Nanobody variants against an Anaerotignum phage head closure protein

A loop glutamate stands out on this Anaerotignum phage head closure protein: both CDR1 and CDR2 of the starting nanobody converge on it.

Target: MYNDVVTLLAEKTVRDEVGTKQTFYEEREVFAEELPINQSEFFKCRETGLRPALCLRIPYGEYEQEEVLRFGGRLYSVYRFRNGFHHTELYCEARSGLYEHKG

Starting binder: EVQLLESGGGEVQPGGSLRLSCAASGFTFGRYRMSWYRQAPGKQREWVSEIGIFGKTDYAESVKGRFTISRDNAKNTLYLQMSSLRAEDTAVYYCAKSSDAIIGSGIDHWGQGTLVTVKP

That glutamate is target Glu67; numbering is sequential along each chain, not by an antibody scheme. All structures and changes in binding here are computed, not measured. Each variant is built on the incumbent, the best design so far.

1. F54L, A101P and I107V. Binder Phe54 lies against target Gln65, Glu67 and the Val78–Phe81 strand; Ala101 and Ile107 make no lasting contact. Judged against the start, the variant confers greatly improved predicted binding and becomes the incumbent. The pose shifts: Leu54 keeps the strand, while Pro101 meets target Arg95 and hydrogen-bonds through its backbone to target Tyr25. Leucine may fit better, or proline may stiffen CDR3.

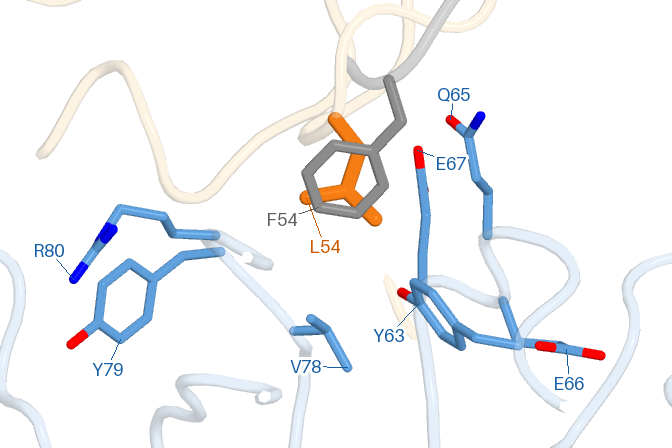
F54L near target Glu67 and Tyr79, with the old side chain gray, the new orange and target residues blue. In every panel, a dashed line is a polar contact in that particular model; only those that persist from model to model count as bonds in the text.

2. G52Y and I53E. Binder Gly52 grazes target Glu67; Ile53 contacts target Glu67 and Tyr79. Bottom line: much poorer predicted binding. Tyr52 hydrogen-bonds to target Glu11, but Glu53 puts a negative charge beside Glu67, and repulsion plausibly outweighs the gain.

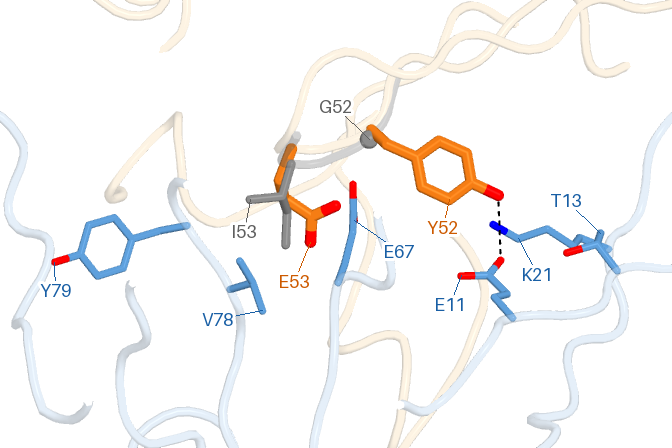
I53E and G52Y near target Glu11, Glu67 and Tyr79.

3. L54F and I103D. Binder Leu54 covers target Glu67 and the strand; Ile103 skims target Gly97 and Glu100. The takeaway: predicted binding deteriorates sharply. Phe54 trades Glu67 for target Gln65, and Asp103 scarcely reaches target Arg95. The ring may fit less well, and the acid finds no salt bridge.

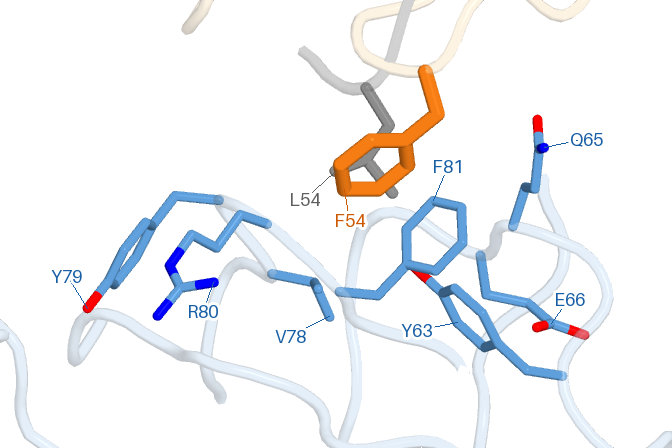
L54F near target Gln65, Tyr79 and Phe81.

4. R31W and I102Q. Binder Arg31 forms a salt bridge with target Glu93; Ile102 rests on target Val68, Leu75 and Arg95. Outcome: the modelled complex is strongly destabilized. No reliable pose emerges, so losing the charge pair or the nonpolar packing is only a possible cause.

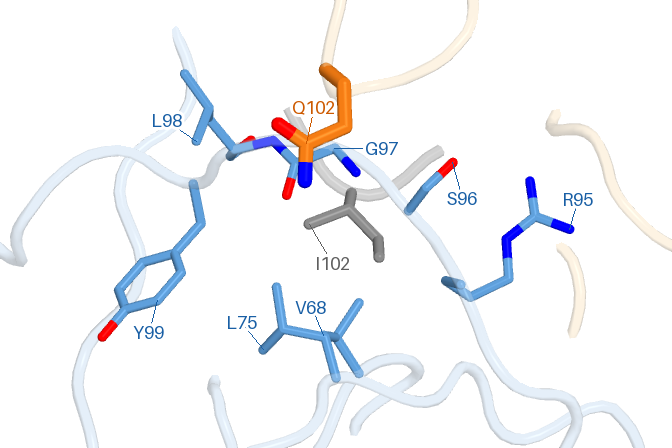
I102Q laid onto the incumbent's pose, near target Val68, Leu75 and Arg95.

5. T28S, Y32F and G104N. Binder Thr28 contacts target Gly49 and Leu50; Tyr32 grazes target Arg95, and Gly104 target Lys21 and Thr23. Against the incumbent, these confer diminished predicted binding. Ser28 hydrogen-bonds to the target Thr48 backbone, while Phe32 and Asn104 touch little. Losing threonine's packing may be the cost.

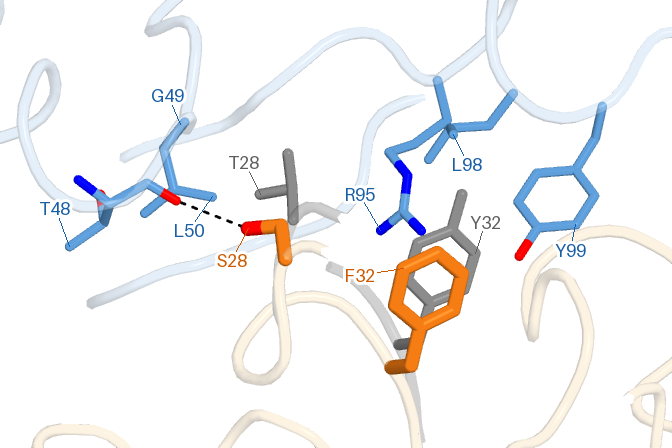
T28S and Y32F near target Thr48, Leu50 and Arg95.

6. R33H and K56R. Binder Arg33 pairs with target Glu11 and Glu67 but sits near target Lys21; Lys56 has no regular partner. Bottom line: improved predicted binding, and both changes carry forward. His33 hydrogen-bonds to Glu67 and packs against it, while Arg56 bonds to the target Glu64 backbone. Relief of repulsion from Lys21, the added bond, or both may help.

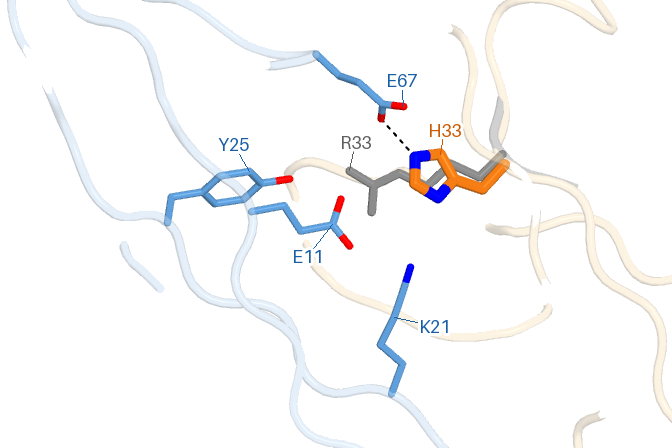
R33H near target Glu11, Lys21 and Glu67.

7. E50W and I102W. Binder Glu50 forms salt bridges with target Arg15 and Lys21; Ile102 contacts target Val68 and Arg95. The takeaway: predicted binding deteriorates severely. The binder cannot be placed with confidence. Tryptophan cannot replace those salt bridges and may be too bulky at either position.

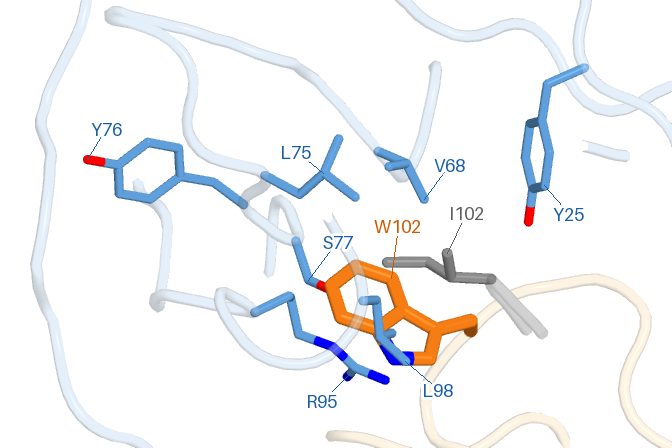
I102W laid onto the incumbent's pose, near target Tyr25, Val68 and Arg95.

8. G52R and R56H. Binder Gly52 skims target Glu67; Arg56 bonds to the target Glu64 backbone. Outcome: the modelled complex is destabilized. Arg52 pairs with target Glu11 but approaches target Lys21, His56 bonds to target Gln65, and binder His33 loses its packing against Glu67. Crowding or repulsion may outweigh the new bonds.

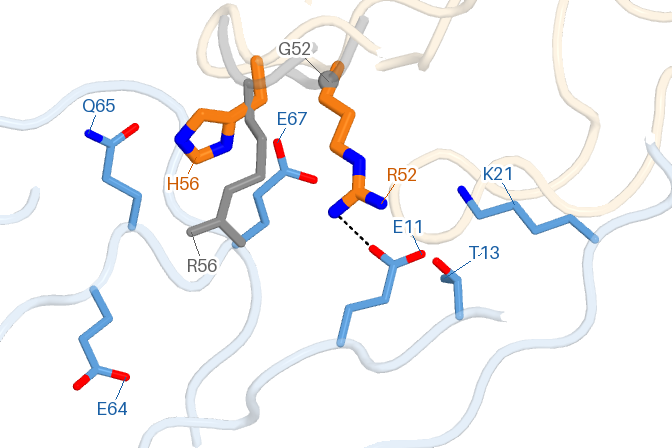
G52R and R56H near target Glu11, Lys21 and Gln65.

9. R31Y and G52N. Binder Arg31 engages target Glu93 and the target Gly49 backbone; Gly52 lightly touches target Glu67. Judged against the incumbent, the pair confers greatly diminished predicted binding. The pose is uncertain. As with R31W, an aromatic ring replaces a paired charge, though Asn52 may also interfere.

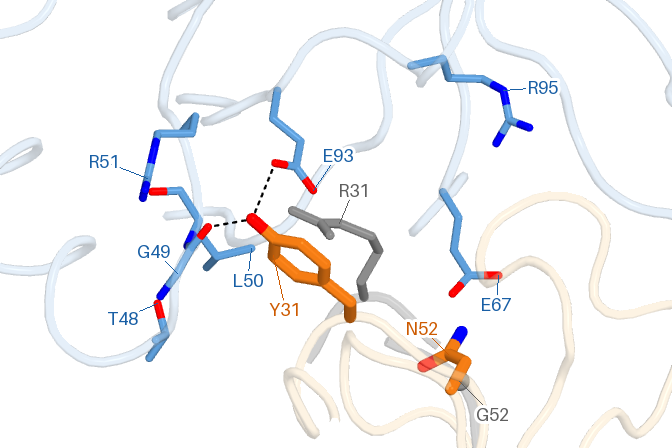
R31Y and G52N near target Gly49, Glu67 and Glu93.

10. L54F and P101S. Binder Leu54 contacts target Glu67 and the strand; the Pro101 backbone bonds to target Tyr25. Bottom line: poorer predicted binding. The pose moves and Phe54 touches more of the target, but Ser101 leaves Tyr25 for target Tyr99, and binder Thr28 loses its packing. Broader contact at 54 apparently fails to compensate.

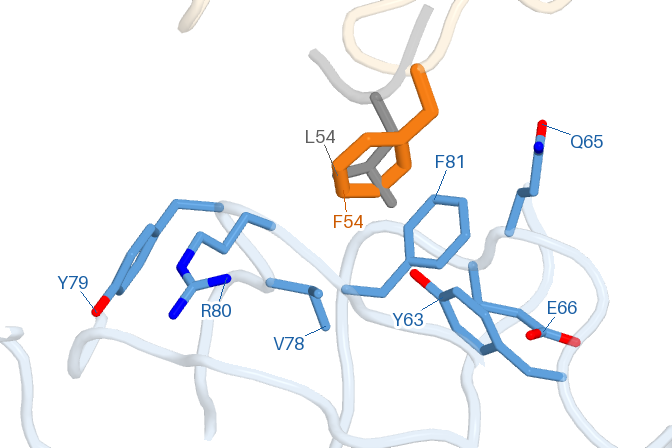
L54F near target Gln65, Tyr79 and Arg80.

11. H33R and L54N. Binder His33 bonds to target Glu67; Leu54 lies against target Glu67, Val78, Tyr79 and Phe81. The takeaway: predicted binding deteriorates markedly. Arg33 regains its salt bridges, while Asn54 abandons the strand for hydrogen bonds to target Tyr63, Gln65 and Glu66. Polar bonds seem a poor substitute for nonpolar packing here.

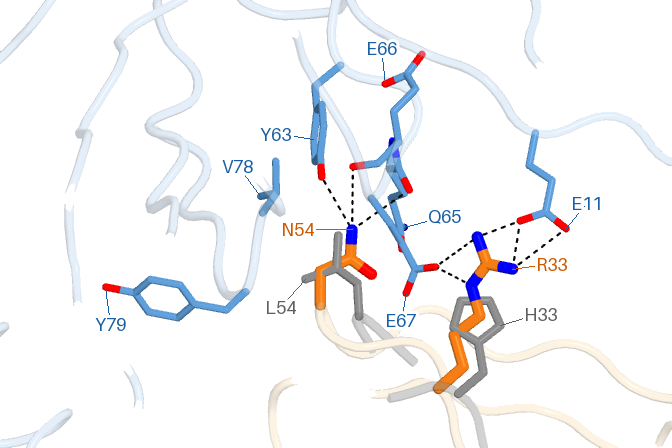
L54N and H33R near target Glu11, Tyr63 and Glu67.

12. T28V, I53Q and L54W. Binder Thr28 contacts target Gly49 and Leu50, the Ile53 backbone bonds to target Glu67, and Leu54 meets the strand. Outcome: the modelled complex is greatly destabilized. Val28 moves to target Thr48, Gln53 bonds to Glu67 through its side chain instead, and binder Arg31 loses Gly49. Trp54 keeps the strand, but its bulk may displace neighbors.

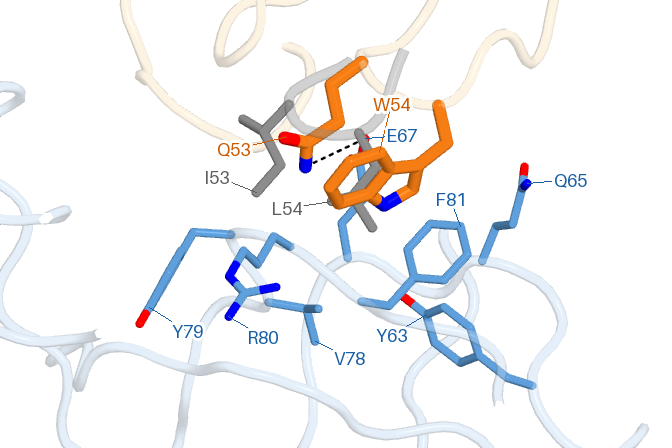
L54W and I53Q near target Glu67, Tyr79 and Phe81.

13. R56Y and I102L. Binder Arg56 bonds to the target Glu64 backbone; Ile102 rests on target Val68 and Arg95. Against the incumbent, these confer diminished predicted binding. Tyr56 finds no lasting partner, while Leu102 adds target Tyr25. The lost hydrogen bond or leucine's different branching could be responsible.

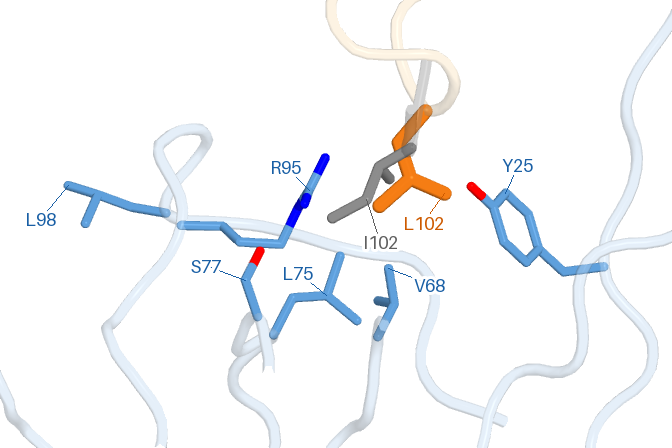
I102L near target Tyr25, Val68 and Arg95.

14. G30A and S98D. Binder Gly30 grazes target Leu50; Ser98 makes no persistent contact. Bottom line: improved predicted binding, making this the incumbent. Ala30 packs against Leu50, Asp98 just reaches target Lys21, and binder Arg31, Asp100 and Pro101 gain target Leu98, Tyr99 and Thr23, respectively. The methyl plausibly suits the nonpolar leucine, though the acid may contribute.

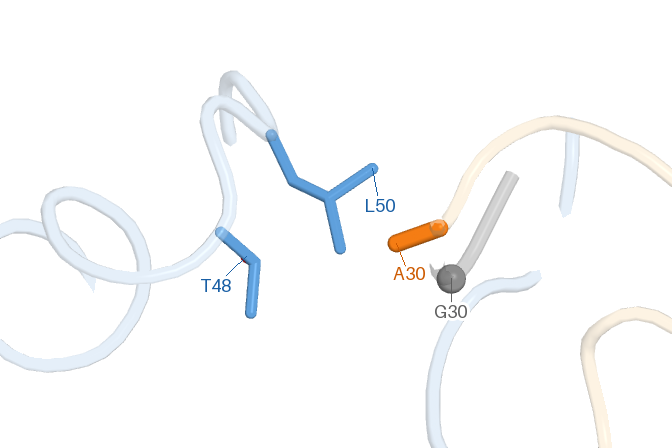
G30A near target Thr48 and Leu50.

15. I53Q, I102L and I103N. Binder Ile53 contacts target Glu67, Ile102 target Tyr25 and Arg95, and Ile103 target Tyr99. The takeaway: predicted binding deteriorates. Gln53 keeps only the backbone bond to Glu67, Leu102 loses Tyr25, and Asn103 loses Tyr99. Thinner packing is the likely cause.

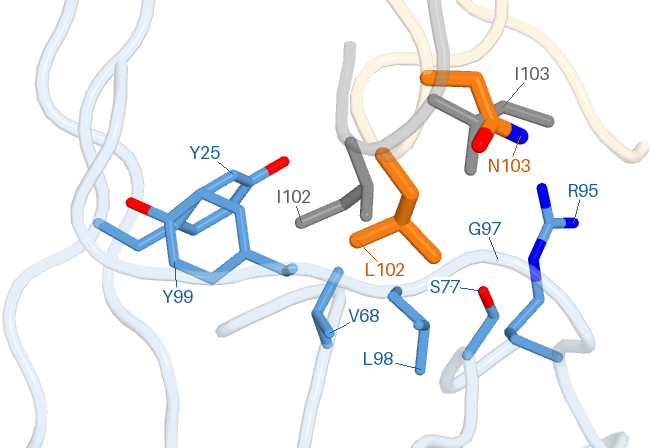
I102L and I103N near target Tyr25, Arg95 and Tyr99.

16. R56N and D100W. Binder Arg56 now lies against target Gln65; Asp100 pairs with target Arg95 and touches target Tyr99. Outcome: the modelled complex is destabilized. Asn56 merely skims target Glu67, and Trp100 leans on Arg95, which binder Ile102 loses. The ring probably cannot repay the missing salt bridge.

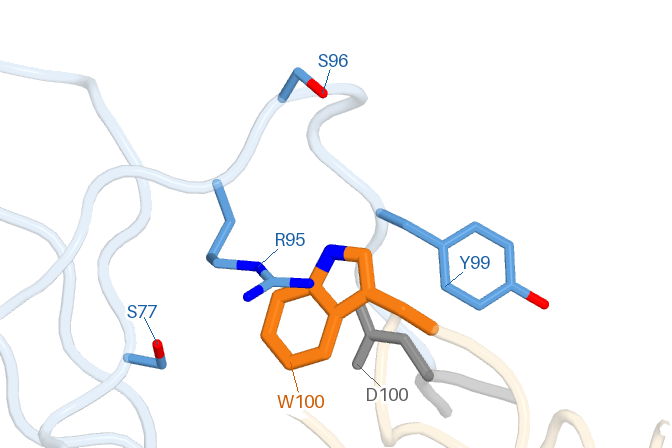
D100W near target Arg95 and Tyr99.

17. E50K, D58P and I102V. Binder Glu50 pairs with target Arg15 and Lys21, Asp58 grazes Arg15, and Ile102 contacts target Tyr25 and Arg95. Judged against the incumbent, these confer greatly diminished predicted binding. No dependable pose results. Lys50 would face positive charges, though proline strain or the shorter valine could also matter.

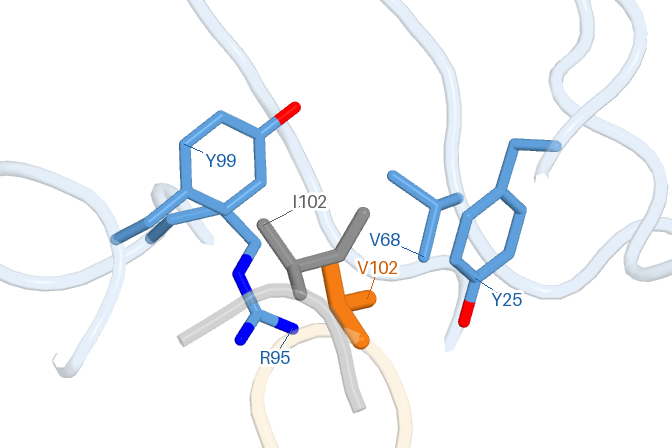
I102V near target Tyr25, Val68 and Arg95.

The best design is variant 14, carrying G30A, R33H, F54L, K56R, S98D, A101P and I107V. Its interface is confidently modelled, and its predicted binding far exceeds that of the start.

Final binder: EVQLLESGGGEVQPGGSLRLSCAASGFTFARYHMSWYRQAPGKQREWVSEIGILGRTDYAESVKGRFTISRDNAKNTLYLQMSSLRAEDTAVYYCAKDSDPIIGSGVDHWGQGTLVTVKP

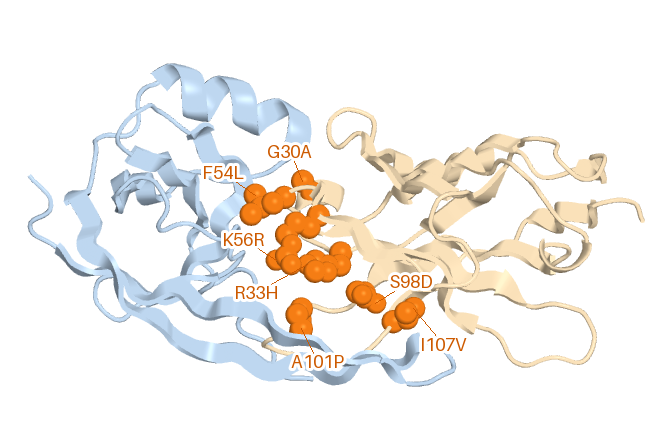
The final complex, with the target pale blue, the binder pale orange and side chains that differ from the start as orange spheres.

Every variant combines changes, so preferences at single positions are inferences. Around target Glu67, the predictions favor compact binder residues: histidine at 33, glycine at 52, isoleucine at 53, and leucine at 54 against the target's Val78–Phe81 strand, with arginine at 56 reaching the nearby loop. They favor matched charges, with binder Arg31 facing target Glu93, Glu50 facing target Arg15 and Lys21, and Asp100 facing target Arg95. Binder Thr28, Ala30, Pro101, Ile102 and Ile103 supply close packing, as does the unchanged framework Trp47.

The predictions disfavor aromatic rings in place of the binder's paired charges, added bulk at 52, polar replacements at 53, 54, 102 or 103, and rings at 54, even when these make additional contacts.